Trial notes on a nanobody against a cytotoxin from Chloroflexota

The target was a cytotoxin from Chloroflexota; the chain used here may be only one domain of it.

Target sequence: MKFRPIQTFWKAYADLPADIKEQARVAFRRFQDGVEHPPFHPLLRIRKMQGHSDIWEGHVNLQYVFTFHIEYDSETGEPTYIFRNIGTHDIYRRP

The site followed in these notes combines greasy and charged surface. F9, W10, Y13 and F28 come from helices, F3, P5 and F83 from strands, and together they offer a largely aromatic patch. Around it lie the helix residues K21, E22, R25 and R29, which carry charge, and Q7 and Q32, which are polar. M1 and K2 sit in a loop at one edge.

The binder was a nanobody, a single antibody domain that usually meets its target through three loops, CDR1, CDR2 and CDR3. Residues in both chains are numbered sequentially along the sequences shown.

Starting binder: DVQLQASGGGSVQAGGSLRLSCVASQNIDFLFSVGWYRQVPGSQRERVALIDDYKTTYAGSVEGRFTISRDNAKNSIYLQMNNLKPEDSAVYYCRAEWLTAYWGQGTQVTVSS

Computed backbone of the complex, before any changes:
Amino acid sequence: MKFRPIQTFWKAYADLPADIKEQARVAFRRFQDGVEHPPFHPLLRIRKMQGHSDIWEGHVNLQYVFTFHIEYDSETGEPTYIFRNIGTHDIYRRP
Amino acid sequence: DVQLQASGGGSVQAGGSLRLSCVASQNIDFLFSVGWYRQVPGSQRERVALIDDYKTTYAGSVEGRFTISRDNAKNSIYLQMNNLKPEDSAVYYCRAEWLTAYWGQGTQVTVSS
Repeated sequence: MKFRPIQTFWKAYADLPADIKEQARVAFRRFQDGVEHPPFHPLLRIRKMQGHSDIWEGHVNLQYVFTFHIEYDSETGEPTYIFRNIGTHDIYRRP
Repeated sequence: DVQLQASGGGSVQAGGSLRLSCVASQNIDFLFSVGWYRQVPGSQRERVALIDDYKTTYAGSVEGRFTISRDNAKNSIYLQMNNLKPEDSAVYYCRAEWLTAYWGQGTQVTVSS
């Protein structure tokens, strides 16, 4: 399995406050662990986004969220988790 | 998938310099830790230099002689190798990692005495 940020995600991440970046690193490690050893950590609150059939959200903390979708290799079925955006709940306008 | 293309290897005499380059197929900005590794046949790859969250570290055997840098606008990672020694001869690999690690193809560096 693989994890890949898109340009929107890494640009948004780069603009986060330093303390939020540190919390996000913890959240990303929890995410990776939950993919490798289900279930996801409860604090991530992973769920599908309302109004989006293929986009998921997770939480850094109460105020900060990230979004992702999953692409599958057509030959091997191996998933790639595509991290799309990160920020306050304002990112729901562009998840 | 992130693809990395390493280049800049070659043959030099001891005391010489080389600059290795590694270009990524997508943006590898500050989320990625980036580094250079080297391997001689029969040994494990050893880390030579790493940039992780703005911090730079070097193997003791290359400190003061090698400089890693990144140019995020060009999606590129560099290794400037000065005052090369025969023991620096190896295949050099670039690596970029955010949760998943991606490796470049090796580039051979050969330093003759």

No measurement was made at any point: the structures and the effects on binding are all computed predictions. For the starting binder the modelling gave no placement on the target that could be trusted, so its contacts could not be described. Each trial below was built on the current lead, meaning the best design up to then.

Trial 1 made the substitution L31M in CDR1 of the binder. What L31 touched was unknown, for want of a reliable starting pose. Variant L31M behaved, by prediction, as an improved binder, and it became the current lead. M31 itself showed no lasting contact with the target. Methionine is longer and more flexible than leucine, which may have helped the loop settle, but the contacts do not explain the gain.

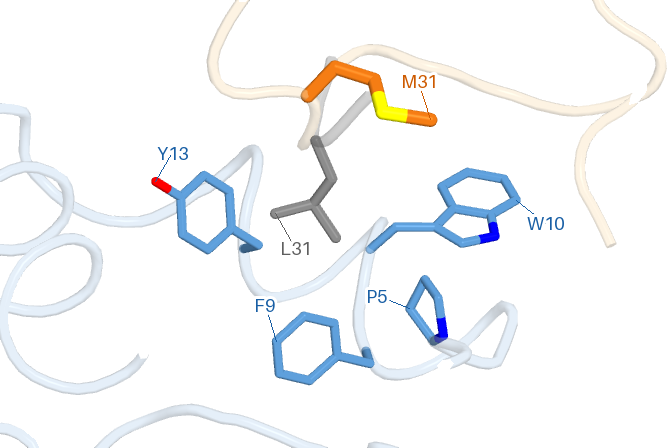
Close-up of L31M near target residues P5, F9, W10 and Y13, with the old side chain gray, the new one orange and the target's residues blue. Only one of the repeated predictions is pictured each time, with dashes for its possible hydrogen bonds; the text follows the consensus of the predictions, so the two can differ.

Trial 2 made two substitutions in the binder, F32Q in CDR1 and Y54F in CDR2. F32 had lain against target residues R25, F28 and R29, while Y54 had only a marginal contact with E22. The pair was expected to lower affinity for the target, so the current lead stayed as it was. No dependable pose came back. Glutamine is polar and would be a poorer partner for F28 than phenylalanine, which may have contributed, though the trial cannot separate the two changes.

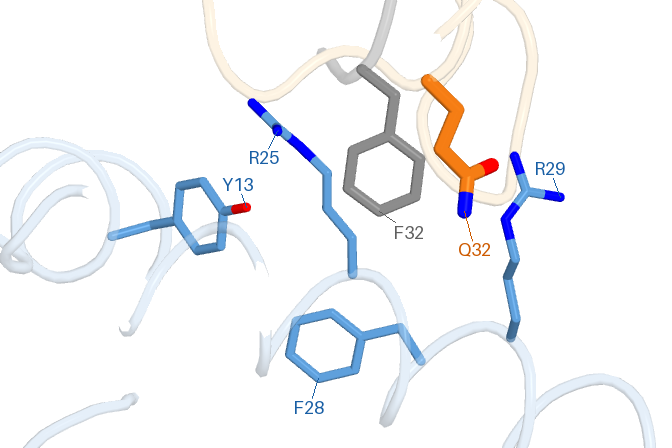
Close-up of F32Q near target residues Y13, R25, F28 and R29.

Trial 3 changed another CDR1 residue of the binder, F30M. F30 had rested on P5, W10 and Y13 of the target. The mutant was classified, on computed grounds, as strongly affinity-enhancing, and it became the current lead. M30 now touched F9, W10, Y13 and F28, giving up P5. Elsewhere in the binder, V2 met W10, the Q26 side chain hydrogen-bonded to Q7, and the N27 side chain bonded to the backbone of W10; W98 lost its contact with F9. A likely reason is that a slim, flexible methionine fitted among these aromatic rings more easily than another ring did.

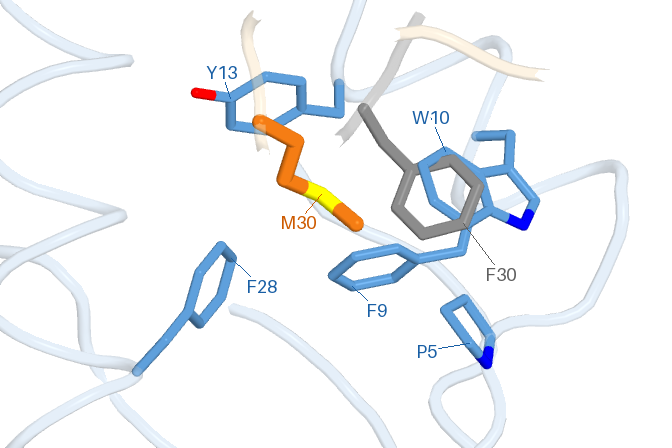
Close-up of F30M near target residues P5, F9, W10, Y13 and F28.

Trial 4 cut back two neighbours in CDR3 of the binder, W98A and L99G. W98 had covered P5, F28 and F83 of the target, and L99 had reached F3, F28, Q32 and F83. Against the target, the double mutant was predicted to perform far worse than the current lead, which was kept. The modelled pose was no longer reliable. The probable cause is the loss of two large nonpolar side chains from a greasy patch, with no way to divide the blame between them.

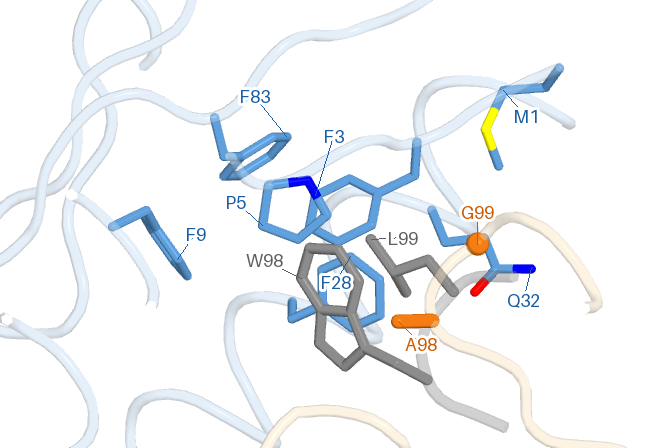
Close-up of W98A and L99G near target residues M1, F3, P5, F9, F28, Q32 and F83.

Trial 5 paired M31D in CDR1 with D52E in CDR2. In the current lead, M31 lay on W10 of the target and D52 formed a salt bridge with R29. Following these substitutions, the complex with the target was predicted to be much less stable, and the lead did not change. Again no trustworthy pose emerged. A charged aspartate is a poor match for the face of W10, which may be part of the reason; glutamate keeps the charge of D52 but is longer, and its share is unknown.

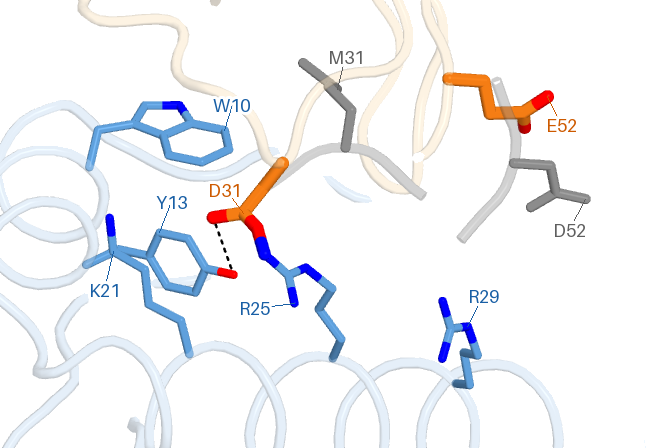
Close-up of M31D and D52E near target residues W10, Y13, K21, R25 and R29.

Trial 6 combined F32Y in CDR1 with L99D in CDR3. F32 of the binder touched R25, F28 and R29, and L99 touched F3, F28, Q32 and F83. The double mutant was expected to lower affinity for the target by a wide margin, and the current lead stood. The pose could not be relied on. Placing a negative charge where L99 had met three phenylalanines would plausibly be costly, but F32Y changed at the same time, so this remains an inference.

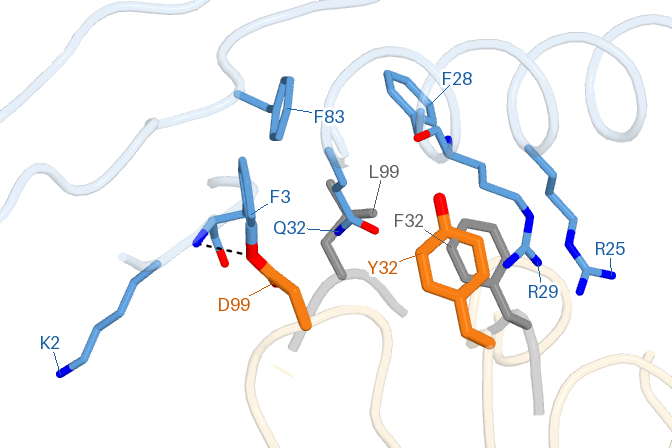
Close-up of F32Y and L99D near target residues K2, F3, R25, F28, R29, Q32 and F83.

Trial 7 joined Q26L in CDR1 with Y102D in CDR3. The Q26 side chain hydrogen-bonded to Q7 of the target and also lay on W10; Y102 made only a faint contact with P5. Variant Q26L/Y102D behaved, in the computation, as a severely compromised binder, and was not carried forward. L26 kept W10 but lost the bond to Q7, and D102 held nothing steadily. D1 gained a salt bridge with R4 and W98 regained F9, while V2 let go of W10. Leucine cannot hydrogen-bond through its side chain, which may explain some of the loss.

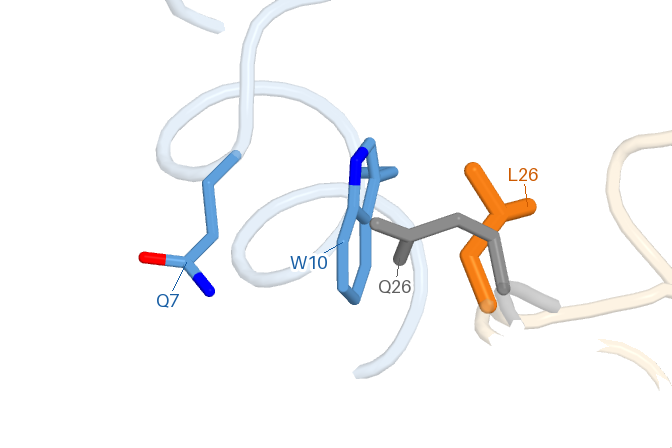
Close-up of Q26L near target residues Q7 and W10.

Trial 8 brought together F32L in CDR1 and T100D in CDR3. F32 sat against R25, F28 and R29 of the target, and the T100 side chain hydrogen-bonded to the backbone of F3. Predicted classification of the double mutant: affinity-enhancing. It became the current lead. L32 kept R25 and R29 but not F28. D100 bonded through its side chain to the backbone of K2 and F3 and also touched M1 and K2. M30 added P5, and W98 added F3 and F9; N27 lost its bond to W10, and L99 lost F83. The wider hold of D100 on the target's loop is a reasonable explanation, but the part played by F32L was not isolated.

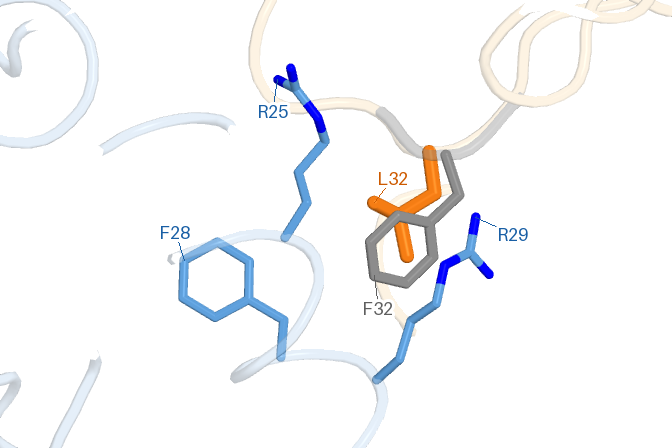
Close-up of F32L near target residues R25, F28 and R29.

Trial 9 made two CDR1 substitutions, Q26K and M30F, the second restoring the original residue. Q26 held Q7 and W10 of the target, and M30 touched P5, F9, W10, Y13 and F28. The variant was predicted to perform far worse against the target than the current lead, which was retained. K26 kept W10 but not the bond to Q7; F30 lost F9 and F28. Small gains appeared at Y54 with E22, L99 with F83 and D100 with F3. The narrower contact of the stiffer phenylalanine fits the result, as does the missing bond to Q7.

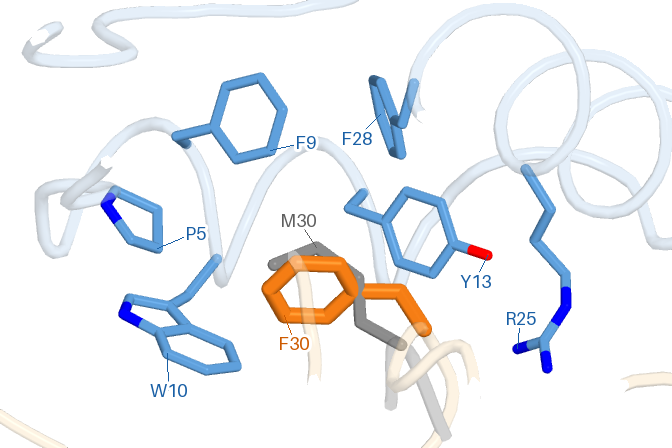
Close-up of M30F near target residues P5, F9, W10, Y13, R25 and F28.

Trial 10 removed two acidic side chains from the binder, with D52N in CDR2 and D100G in CDR3. D52 formed a salt bridge with R29, and D100 held the M1 to F3 stretch of the target. Following the two substitutions, the complex was predicted to be less stable, and the lead was unchanged. N52 made no lasting contact, and G100 only grazed F3. The D29 backbone bonded to Y13, L32 reached F28 and E97 bonded to Q32, but W98 lost F3. Asparagine has no charge to offer R29 and glycine has no side chain, so both changes may have contributed.

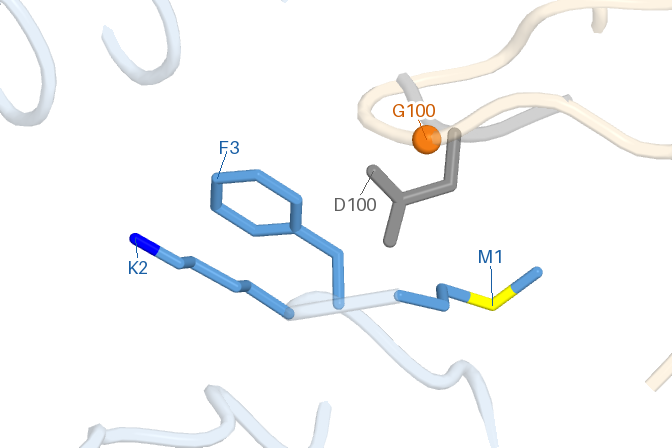
Close-up of D100G near target residues M1, K2 and F3.

Trial 11 paired M31A in CDR1 with Y102P in CDR3. M31 lay on W10 of the target; Y102 had slight contacts with F3, P5 and W10. The pair was expected to lower affinity for the target greatly, and the current lead remained. Neither new residue made a steady contact. L99 moved onto P5 and W10, and the backbones of W98 and F3 bonded, but D29 lost its salt bridge with K21, Y54 its hydrogen bond to E22, and W98 its contact with P5. Alanine is probably too short to replace methionine's cover of W10, though Y102P is an equally open suspect.

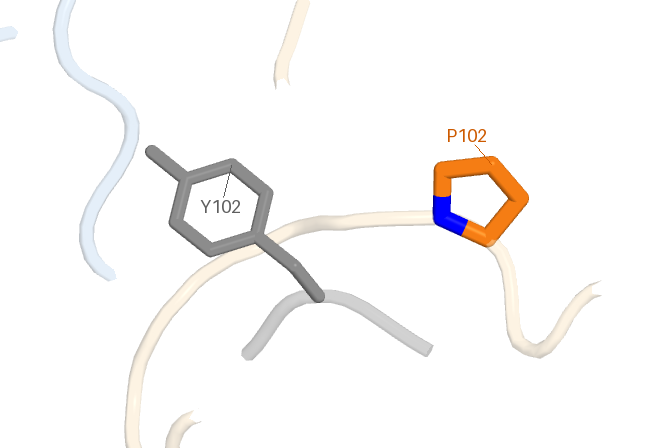
Close-up of Y102P, with the old binder laid onto the new pose and no target residue close enough to be drawn.

Trial 12 tested position 26 of the binder alone, with Q26I. Q26 bonded to Q7 of the target and rested on W10. Variant Q26I behaved, by prediction, as a badly compromised binder, and the lead stayed in place. I26 still lay on W10, but the bond to Q7 was gone. L99 gained F83, while M30 lost F28 and M31 lost W10. Because this was a single change, it suggests that the polar end of Q26 matters, and not merely its bulk.

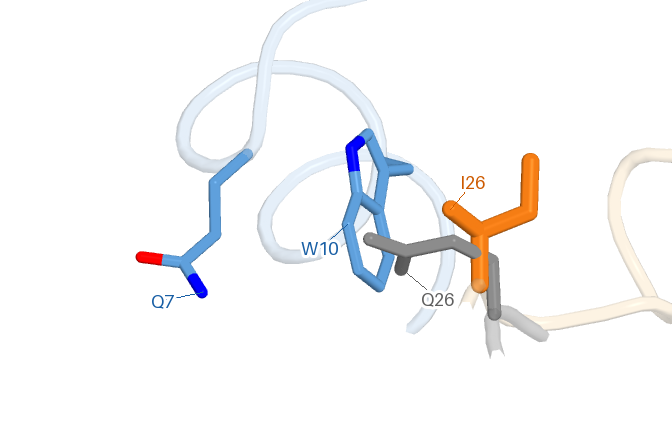
Close-up of Q26I near target residues Q7 and W10.

Trial 13 made Y54K in CDR2 and A101P in CDR3. Y54 hydrogen-bonded to E22 of the target, and A101 had no steady contact. Computed classification of the double mutant: affinity-enhancing. It became the current lead. K54 formed a salt bridge with E22, P101 still touched nothing steadily, and D53 lost a salt bridge with R29. Opposite charges meeting at E22 offer a likely reason, although proline may also have helped by stiffening the loop.

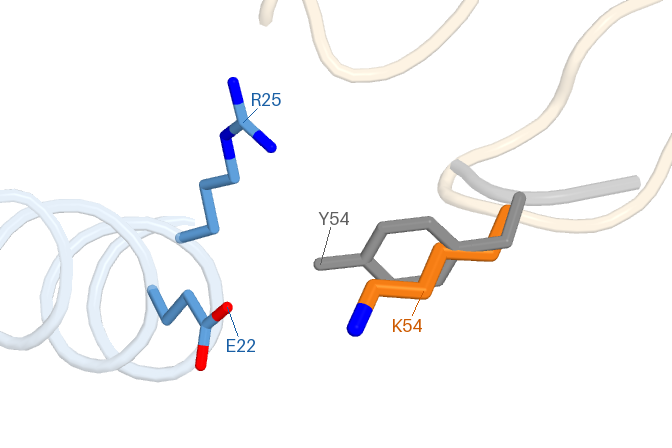
Close-up of Y54K near target residues E22 and R25.

Trial 14 combined M30W in CDR1 with D100V in CDR3. M30 touched P5, F9, W10, Y13 and F28 of the target, and D100 bonded to the backbone of K2 and F3 while touching M1 and K2. Against the target, this form was predicted to perform far worse than the current lead, which was kept. No pose could be trusted. Tryptophan may be too bulky for the space M30 filled, and valine cannot make the hydrogen bonds of D100; the trial does not say which mattered more.

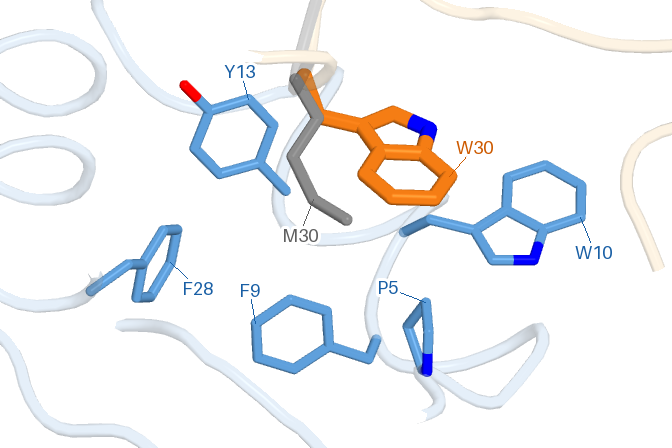
Close-up of M30W near target residues P5, F9, W10, Y13 and F28.

Trial 15 changed two CDR3 residues of the binder, D100S and Y102E. D100 held M1, K2 and F3 of the target as before, and Y102 now lay against M1. Following these substitutions, the complex was predicted to be much less stable, and the lead did not change. S100 made only passing contact with K2 and F3, and E102 made none that lasted. Serine is shorter than aspartate and uncharged, which may have weakened the hold on this loop, alongside the loss of the tyrosine ring.

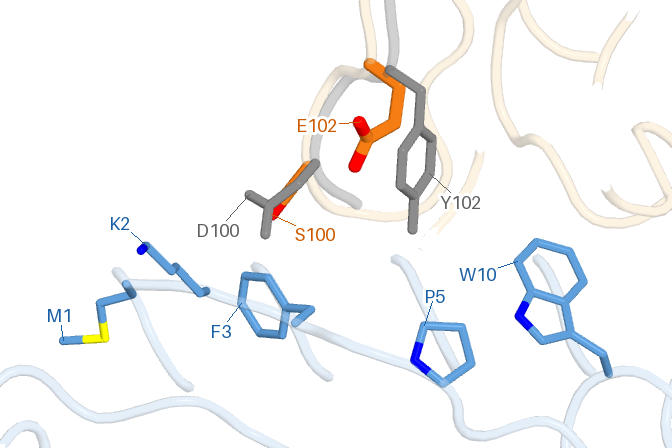
Close-up of D100S and Y102E near target residues M1, K2, F3, P5 and W10.

Trial 16 made the single CDR3 substitution L99Q. L99 touched F3, F28 and Q32 of the target, and its backbone hydrogen-bonded to Q32. The mutant was classified, again by computation, as strongly affinity-reducing, and the current lead stood. Yet Q99 kept all those contacts and added a side-chain bond to the backbone of Q32; L32 and D100 also gained contacts, with R29 and F3. The contacts therefore do not explain the loss. One possibility is the cost of burying a polar side chain beside phenylalanines.

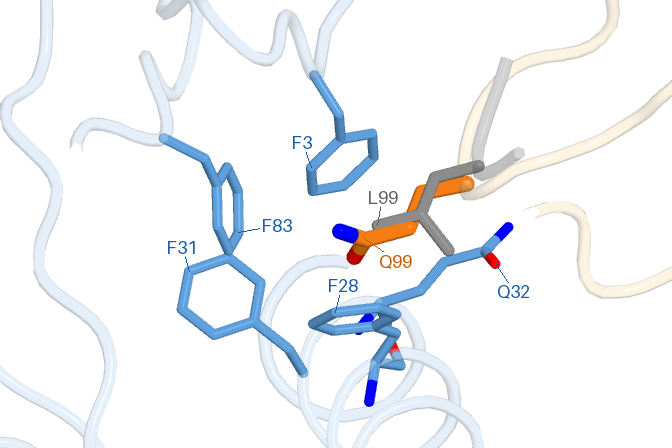
Close-up of L99Q near target residues F3, F28, F31, Q32 and F83.

Trial 17 made the single CDR1 substitution D29F. D29 formed salt bridges with K21 and R25 of the target, and its backbone bonded to R25. Variant D29F was expected to have far lower affinity for the target, and it was not carried forward. F29 made no steady contact, M30 lost F28, and K54 lost its salt bridge with E22. Phenylalanine has no charge with which to answer K21 and R25, the likeliest reason for the loss.

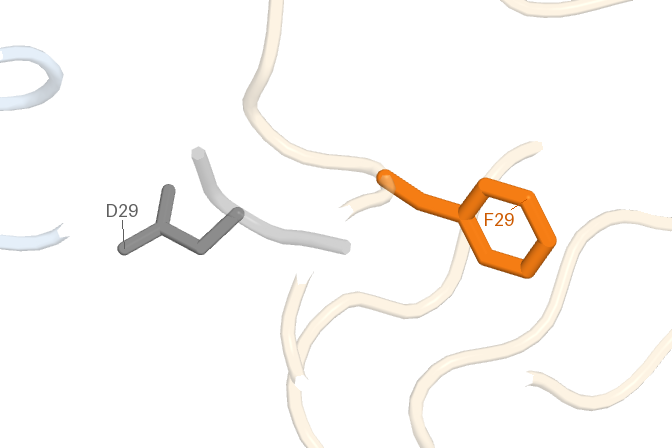
Close-up of D29F, with the old binder laid onto the new pose and no target residue close enough to be drawn.

The best design overall was the lead from trial 13, carrying F30M, L31M, F32L, Y54K, T100D and A101P. It was predicted to bind far better than the starting binder, with a confidently modelled interface.

Final binder: DVQLQASGGGSVQAGGSLRLSCVASQNIDMMLSVGWYRQVPGSQRERVALIDDKKTTYAGSVEGRFTISRDNAKNSIYLQMNNLKPEDSAVYYCRAEWLDPYWGQGTQVTVSS

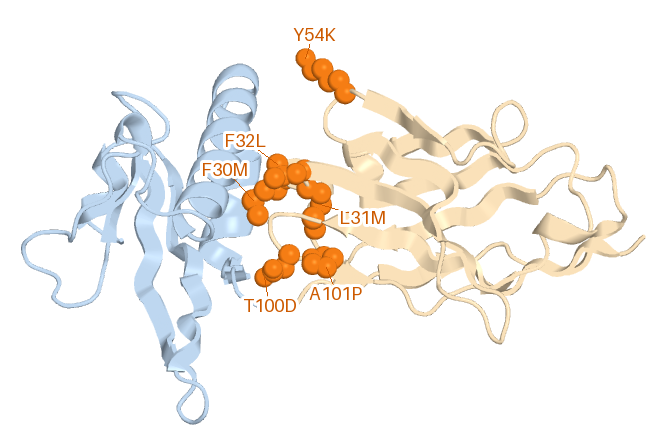
The whole final complex, with the target pale blue, the binder pale orange and the side chains that differ from the start shown as orange spheres.

Taken together, the predictions favor a binder that fills the target's aromatic patch with flexible or nonpolar side chains and answers the charges around it. At position 30, methionine suited F9, W10, Y13 and F28 better than phenylalanine, and tryptophan also failed, though in a pair. Methionine is favored at 31 too, where aspartate and alanine lost in pairs. At 32 leucine is acceptable, its own effect unproven. W98 and L99 cover the phenylalanines; L99 should stay nonpolar, as the single change to glutamine showed, while the case for W98 rests on one double mutant.

The polar positions need more exact partners. Q26 should keep its side-chain bond to Q7, since isoleucine alone was costly despite holding W10. D29 should keep its negative charge facing K21 and R25. Aspartate at 52 is favored opposite R29, and lysine at 54 opposite E22, but both rest on paired changes. So does aspartate at 100, which reaches the backbone of K2 and F3; glycine, serine and valine there all came with losses. Y102 is best left alone, with the same doubt. What to avoid, on these predictions, is charge against W10 or the phenylalanines, greasy side chains where Q7, K21 or R25 needs a polar or charged partner, and trimming the large residues of CDR3.